Mutating a minibinder against Golgi-associated plant pathogenesis-related protein 1

The target was Golgi-associated plant pathogenesis-related protein 1 from Neopterygii.

Target sequence: MGKSASKQFAEEVLRTHNEYRKKHQAPPLKLSSKLSREASRYAESLASTRILKHSVESSRGSCGENLAWASYDQPGKDVVDRWYDEVKQYNFNRPGFSSGTGHFTAMVWKSSNKLGIGKAIASDGSSFVVARYFPAGNITNQGHFENNVLPAKTAAPTS

Starting minibinder: MSLLERLFNKFKEKNYEEFKKRGIAVSFNLSEEGGELTEDAKTEEDKKRAEELFKEFWEELEREKQ

Folding the sequences together gives this model.
Amino acid sequence: MGKSASKQFAEEVLRTHNEYRKKHQAPPLKLSSKLSREASRYAESLASTRILKHSVESSRGSCGENLAWASYDQPGKDVVDRWYDEVKQYNFNRPGFSSGTGHFTAMVWKSSNKLGIGKAIASDGSSFVVARYFPAGNITNQGHFENNVLPAKTAAPTS
Amino acid sequence: MSLLERLFNKFKEKNYEEFKKRGIAVSFNLSEEGGELTEDAKTEEDKKRAEELFKEFWEELEREKQ
Repeated sequence: MGKSASKQFAEEVLRTHNEYRKKHQAPPLKLSSKLSREASRYAESLASTRILKHSVESSRGSCGENLAWASYDQPGKDVVDRWYDEVKQYNFNRPGFSSGTGHFTAMVWKSSNKLGIGKAIASDGSSFVVARYFPAGNITNQGHFENNVLPAKTAAPTS
Repeated sequence: MSLLERLFNKFKEKNYEEFKKRGIAVSFNLSEEGGELTEDAKTEEDKKRAEELFKEFWEELEREKQ
């Protein structure tokens, strides 16, 4: 058997990330088998308790982490689109962390180069998705946001 | 567990049937202030219902912060 559903999910998540990263002048991420095994293990832990919370690893800054939960099994593109939609809130003229933008900035962070993806389905049919990024982004020290969260390179009007 | 995490998990448990009925999705991210959450749903009707439902959650969160 070549591809599993989990590999297809991870590839869809990766592809969608890299489409958005290209818009924001960030090099593509590469899937890391190690980071994905860790993300999957964490997603399974979340699914076993049905409690959504950030990991110790992300709280320590060892990696970046975006989480998603849905009451149903969710497609990878939908998850990433939801995270990216926060671009609408981000002010590129005042770079920095701001409320409601952290999923977007984590996924397009220029210096992050590895992605780990895990998904688990809980017994009630809900799904838990873990994305981890290395090196960690969303560094609030001066200079990091403006160097790592770049404006979309298409300057053409959206109309 | 942060305040946001505790309140959301309690809110999710309380509203389980509505979440399942509407097909609710949620995203979590760490912030300097303890976490952020956004909600969504698949249809425009369910997005509107989710927005209404989550107003209770956001109000509860603000009350608990004070």

The effects on binding described here are plausible, but like the structures, they were predicted rather than measured.

Design 1. The starting binder, as the first parent sequence, received Glu5Asp and Gly23Trp. Glu5, in its first helix, lay against target Lys53 and hydrogen-bonded to the His54 backbone, while loop residue Gly23 grazed target Ser71 and Tyr72. Computed binding went down sharply. No reliable pose emerged; perhaps aspartate fell short of its partner, or the loop could not accommodate tryptophan.

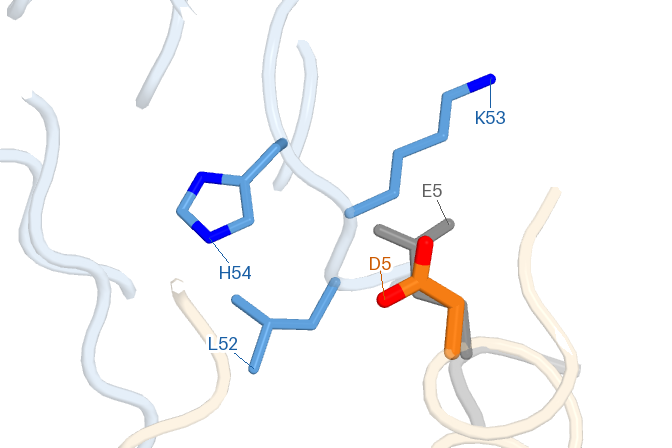
Glu5Asp, with the old side chain gray, the new one orange, and target Leu52, Lys53 and His54 blue. The close-ups each come from a single predicted structure, whose polar contacts are dashed; the text goes by what most predictions agree on, which may be fewer bonds.

Design 2. Phe19Tyr and Lys20Arg changed the same helix. Phe19 rested on target Trp69 and made a backbone hydrogen bond to Ser71, which Lys20 only brushed. The pair was predicted to be damaging. Both new residues kept those contacts, leaving the decline unexplained.

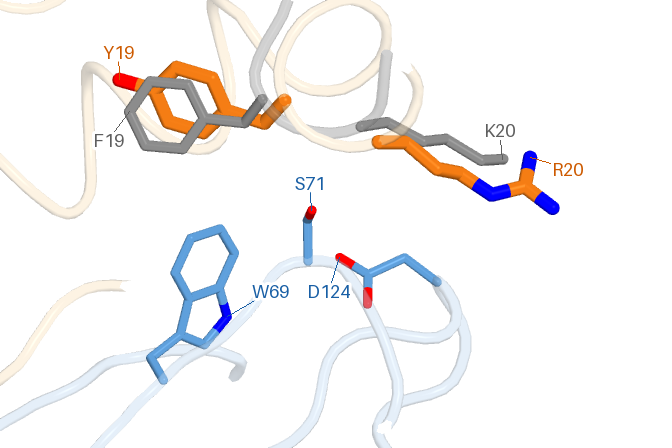
Phe19Tyr and Lys20Arg beside target Trp69, Ser71 and Asp124.

Design 3. Asn9Ile replaced a helix residue that touched target Ile51 and hydrogen-bonded to the Leu52 backbone, and Lys20Asn altered the glancing contact with target Ser71. Computed binding went down steeply. Ile9 still met Ile51, but its hydrocarbon side chain could not make the hydrogen bond, a plausible source of the loss.

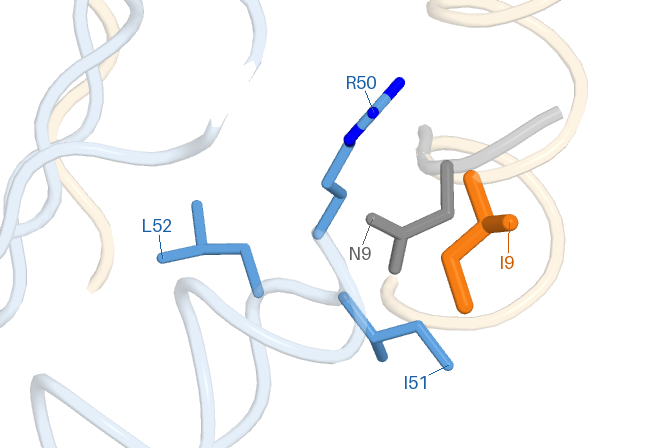
Asn9Ile beside target Arg50, Ile51 and Leu52.

Design 4. Ser27Leu and Asn29Ser fell in the binder's first strand, which paired with a target strand. Ser27 hydrogen-bonded to target Trp83, Asn29 touched target Gly102, and both met His103. The mutations were predicted to be damaging. Leu27 traded the hydrogen bond for packing against Arg82 and Trp83, and Ser29 no longer reached Gly102. Either loss may have mattered.

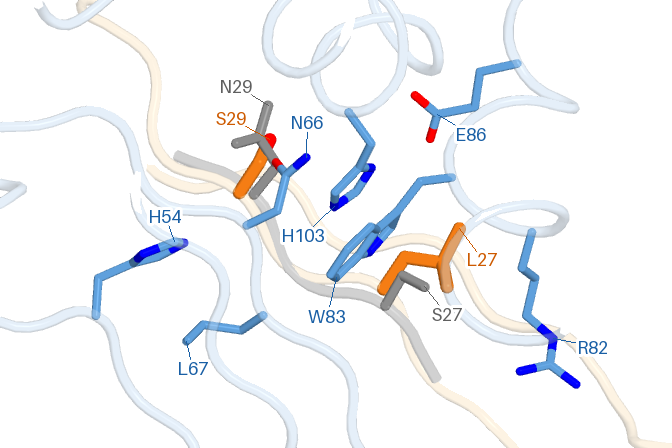
Ser27Leu and Asn29Ser with target His54, Arg82, Trp83 and His103.

Design 5. The same strand received Phe28His and Leu30Gln. Phe28 sat among target Leu52, His54 and Leu67, and Leu30 lay against target His54, Ser58 and Ser59. Computed binding went up, and this became the parent sequence. His28 kept its neighbors and added a backbone hydrogen bond to His54, while Gln30 hydrogen-bonded to Ser59. An amide probably suited the target's two serines better than leucine had, though neither mutation was tested alone.

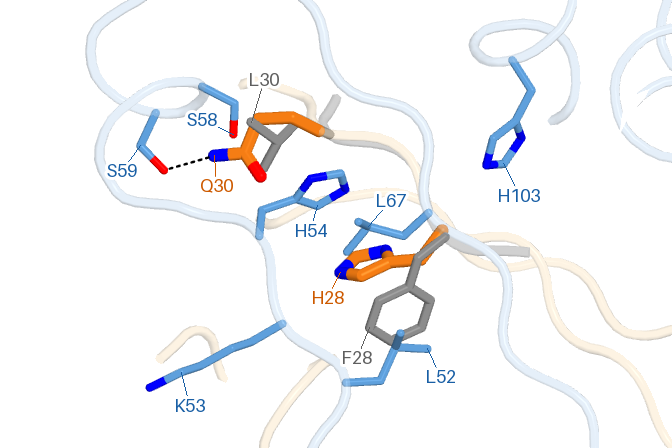
Phe28His and Leu30Gln with target Leu52, His54, Ser58, Ser59 and Leu67.

Design 6. Glu5Ala was paired with Ile24Arg. Glu5 had engaged target Lys53 and His54, and the loop backbone at Ile24 hydrogen-bonded to target Ser71. The combination was predicted to be severely damaging, and the binder could not be placed with confidence. Alanine could not supply glutamate's hydrogen bond, although arginine may also have disturbed the loop.

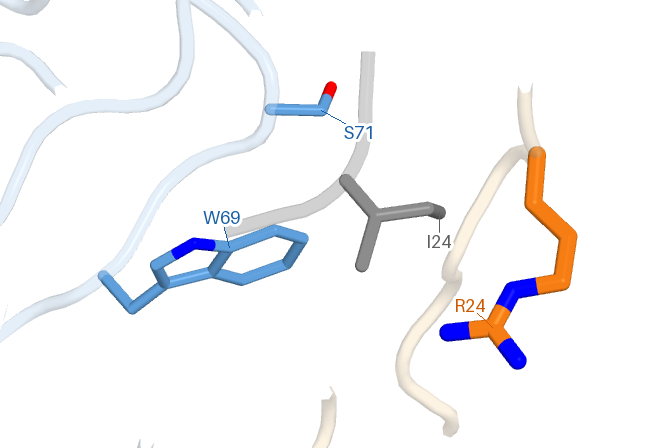
Ile24Arg laid onto the parent's pose, near target Trp69 and Ser71.

Design 7. Ile24Ser changed the loop residue bonded to target Ser71, and His28Tyr enlarged the ring among target Leu52, His54 and Leu67. Computed binding went far down. Ser24 preserved the loop's bonds, but Tyr28 lost the backbone bond to His54, and binder Gln30 lost its bond to target Ser59. The larger ring may have nudged the strand out of position.

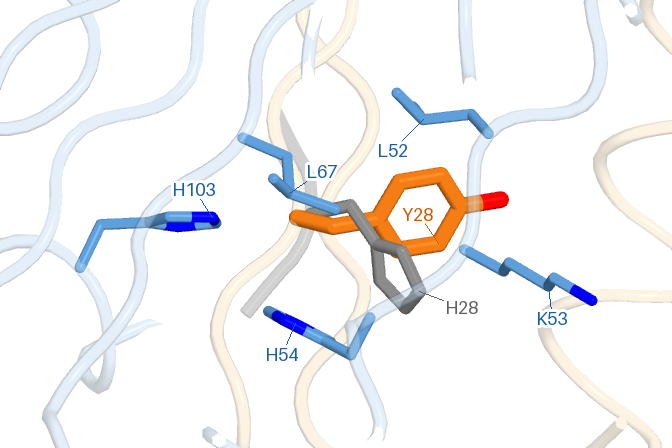
His28Tyr among target Leu52, His54, Leu67 and His103.

Design 8. His28Phe restored the original ring beside target Leu52, His54 and Leu67. It came with Asn29Ser, replacing an amide that by now hydrogen-bonded to target Asn66 and the Glu65 backbone. This design was predicted to be damaging. Ser29 made neither bond and lost contact with target Gly102, suggesting that serine was too short, though the bulkier Phe28 may have contributed.

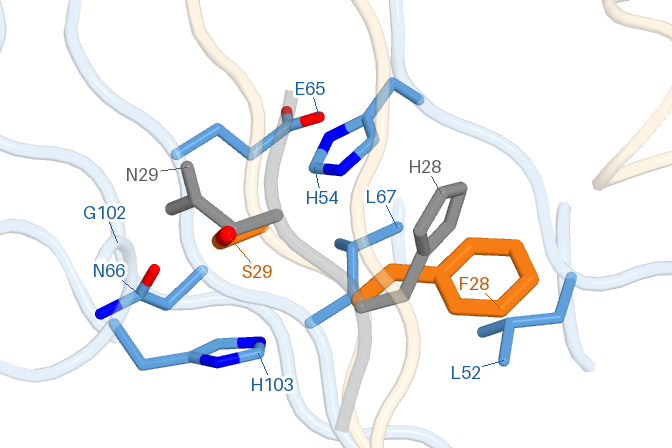
His28Phe and Asn29Ser with target His54, Glu65, Asn66 and Gly102.

Design 9. The mutations were Lys20Ile and Val26Leu. Lys20 skimmed target Ser71 and Asp124, while Val26, in the first strand, met target Trp69 through both backbone pairing and packing. Computed binding went down heavily. With no trustworthy pose to inspect, crowding by leucine at the paired strands remained only a guess.

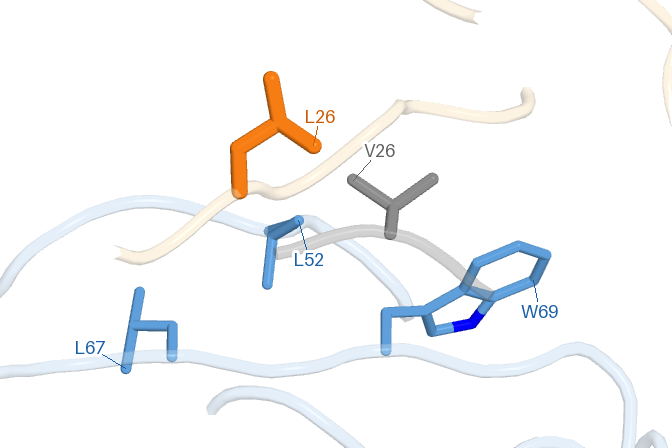
Val26Leu laid onto the parent's pose, near target Leu52, Leu67 and Trp69.

Design 10. His28Met replaced the ring among target Leu52, His54 and Leu67, and Ser31Asn changed the strand residue resting on target Phe97. Together they were predicted to be advantageous, and both entered the parent sequence. Their partners stayed the same, so the contacts did not explain the gain. Flexible, unbranched methionine may have fitted more comfortably, but Asn31 could also have been responsible.

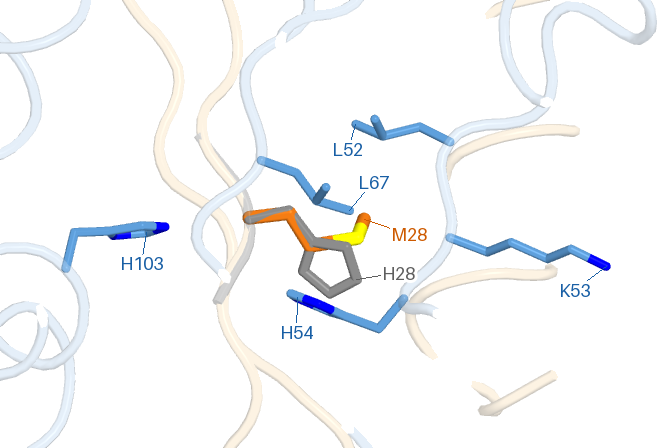
His28Met among target Leu52, His54, Leu67 and His103.

Design 11. Ser27Glu put a charge where serine had hydrogen-bonded to target Trp83 and touched His103, while Asn31Ser restored the original residue against target Phe97. Computed binding went down, even though Glu27 kept the Trp83 bond and added a salt bridge to target Arg82. The cost of partly burying a charge may have outweighed that pairing, or giving up Asn31 may have hurt.

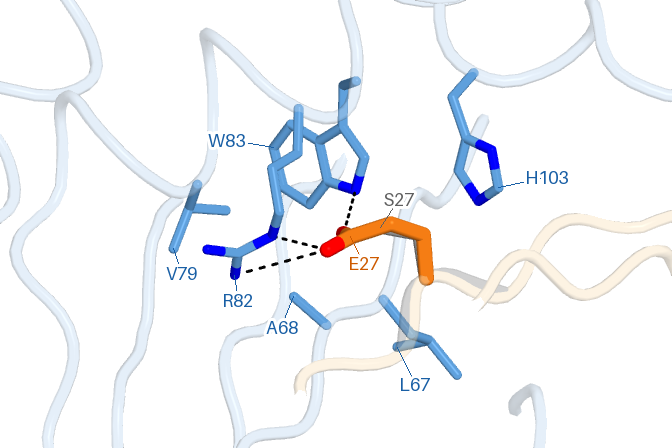
Ser27Glu near target Arg82, Trp83 and His103.

Design 12. Met28Phe and Asn29Ser altered neighbors on the strand. Met28 nestled among target Leu52, His54 and Leu67, and Asn29's hydrogen bonds included target Glu65 and Asn66. The predicted effect was highly damaging. Both positions lost contact with His54, and the bonds to Glu65 and Asn66 disappeared. A rigid ring next to a shortened polar side chain probably seated this stretch poorly.

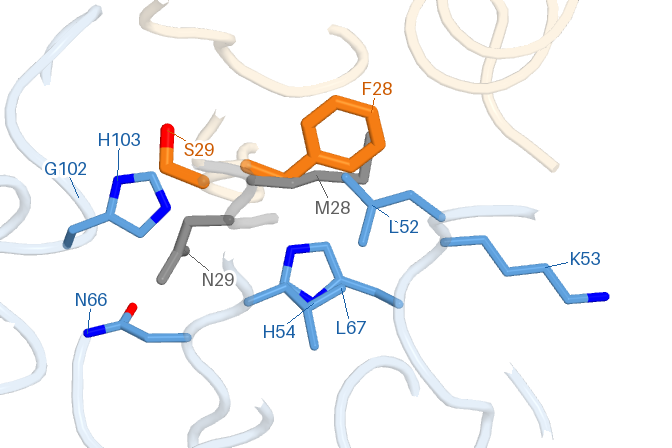
Met28Phe and Asn29Ser with target Leu52, His54, Asn66 and Leu67.

Design 13. Ala25Val enlarged a strand residue touching target Ala70 and Arg82, and Glu33Phe replaced a loop residue with no lasting target contact. Computed binding went up, making this the parent sequence. Val25 additionally reached target Tyr72, and Phe33 settled against target Thr140. Extra nonpolar packing at either site may have outweighed the loss of two binder backbone bonds to target Ser71.

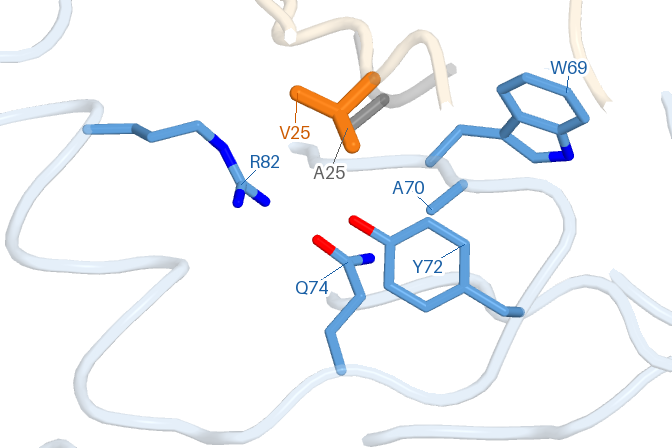
Ala25Val beside target Ala70, Tyr72 and Arg82.

Design 14. Val25Lys was combined with Asn29Ser. Val25 touched target Ala70, Tyr72 and Arg82, and Asn29's hydrogen bonds now extended to target Asn138 as well as Glu65 and Asn66. Computed binding went down sharply. The binder shifted, with Lys25 retaining only Tyr72 and Ser29 exchanging its former bonds for one to target Trp83. Repulsion between lysine and Arg82 may have compounded the loss of the amide.

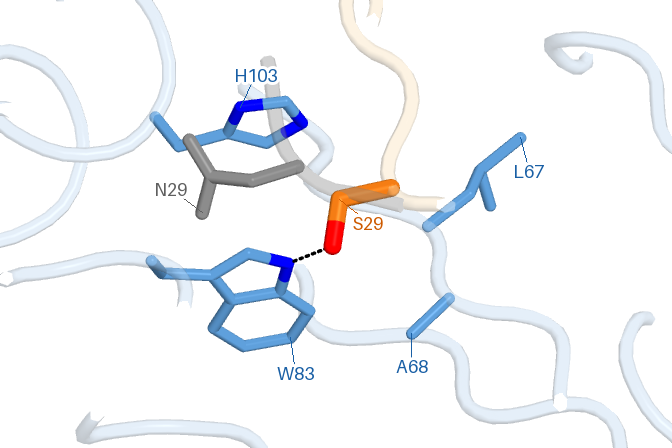
Asn29Ser, with the parent binder laid onto the new pose, near target Leu67, Ala68, Trp83 and His103.

Design 15. Tyr16Leu removed a helix ring that touched target Trp69 and Ser71 and hydrogen-bonded to Asp124. Met28Leu introduced a branched side chain among target Leu52, His54 and Leu67. The pair was predicted to be damaging. Leu16 kept only Trp69, whereas Leu28 gained contacts, so losing tyrosine's reach and hydroxyl seemed the likelier cause.

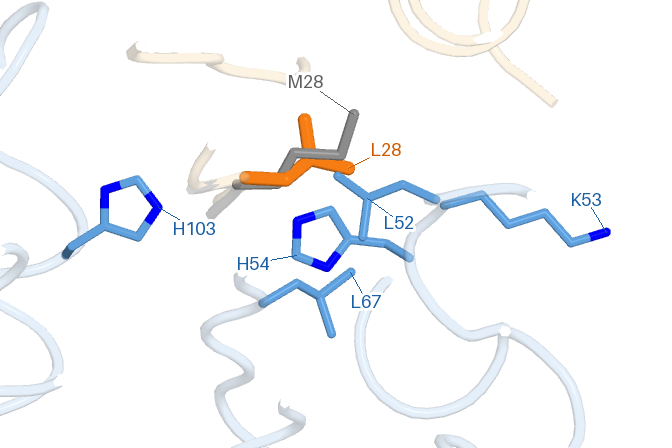
Met28Leu among target Leu52, Lys53, His54 and Leu67.

Design 16. Lys20His changed a helix residue now resting on target Ser71, and Val26Leu changed the strand residue paired with target Trp69. Computed binding went down by a wide margin. The existing contacts survived and Leu26 even reached target Leu52, so they offered no explanation. Both designs carrying Leu26 fared very poorly, hinting that valine's compact shape and preference for strands mattered.

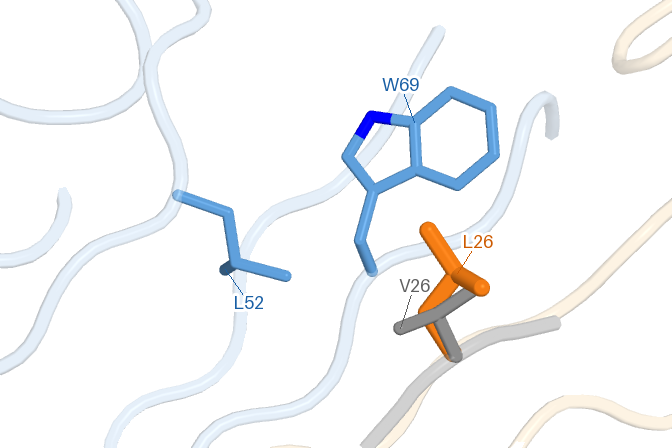
Val26Leu beside target Leu52 and Trp69.

Design 17. Asn29His replaced the amide bonded to target Glu65, Asn66 and Asn138, while Asn31Val replaced the one lying on target Phe97. These mutations were predicted to be damaging. Both new residues kept their partners, and binder Gln30 lost a hydrogen bond to target Ser58 but gained one to His54. The contacts revealed no clear cause.

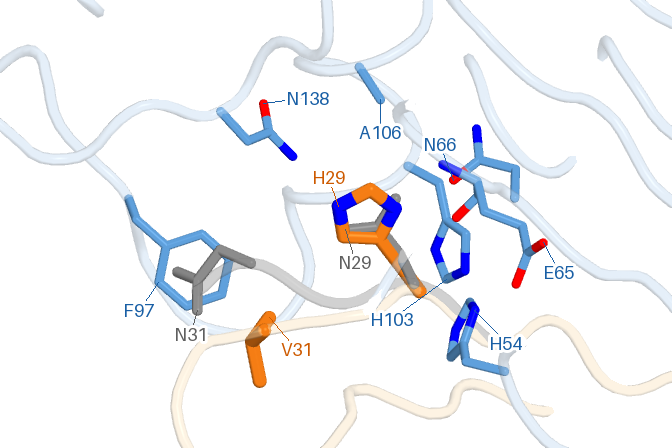
Asn29His and Asn31Val with target Glu65, Asn66, Phe97 and Asn138.

Design 18. Asn31Glu placed an acid at the contact with target Phe97, and Thr38Asn changed a second-strand residue that lightly touched target Glu86, Gly100 and His103. Computed binding went down markedly. Glu31 still met Phe97, and Asn38 gained a hydrogen bond to Glu86. The large loss may instead have reflected a charge against a nonpolar ring, or the removal of strand-friendly threonine.

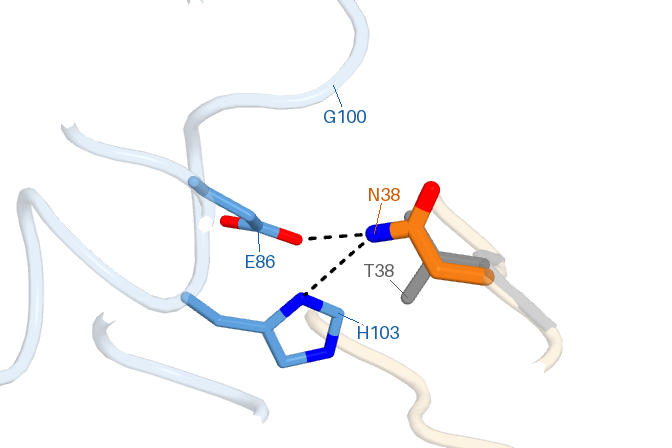
Thr38Asn near target Glu86, Gly100 and His103.

The best sequence overall was design 13, with a confidently modelled interface and computed binding far above that of the starting binder. It carried Ala25Val, Phe28Met, Leu30Gln, Ser31Asn and Glu33Phe.

Final minibinder: MSLLERLFNKFKEKNYEEFKKRGIVVSMNQNEFGGELTEDAKTEEDKKRAEELFKEFWEELEREKQ

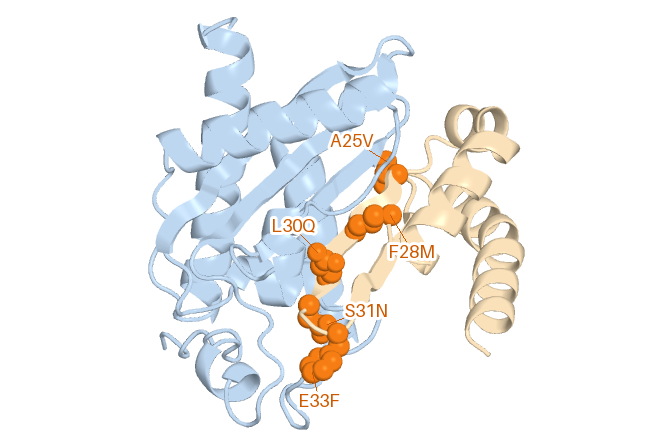
The final complex, with the target pale blue, the binder pale orange, and side chains that differ from the start as orange spheres.

The predictions favored a binder whose first strand paired with the target backbone at Leu67 and Trp69. Along that binder strand, they preferred compact valines at 25 and 26, a small hydrogen-bonding serine at 27, and flexible methionine at 28, among target Leu52, His54 and Leu67. Three amides followed: Asn29 for target Glu65, Asn66 and Asn138, Gln30 for target Ser58 and Ser59, and Asn31 against target Phe97. Beyond them, binder Phe33 added packing on target Thr140.

The binder's first helix supplied another row of contacts. Glu5, Asn9 and Lys12 hydrogen-bonded to the backbone of the target loop from Arg50 to His54, while the aromatic Tyr16 and Phe19 lay against target Trp69.

The predictions disfavored designs that shortened binder Glu5 or Asn29, removed the polar groups at 9 or 16, enlarged 26 or 27, put phenylalanine or tyrosine at 28, or introduced lysine at 25 or glutamate at 31. Because mutations always came in pairs, each single-position preference remained an inference. An added salt bridge or hydrogen bond was no guarantee of higher computed binding.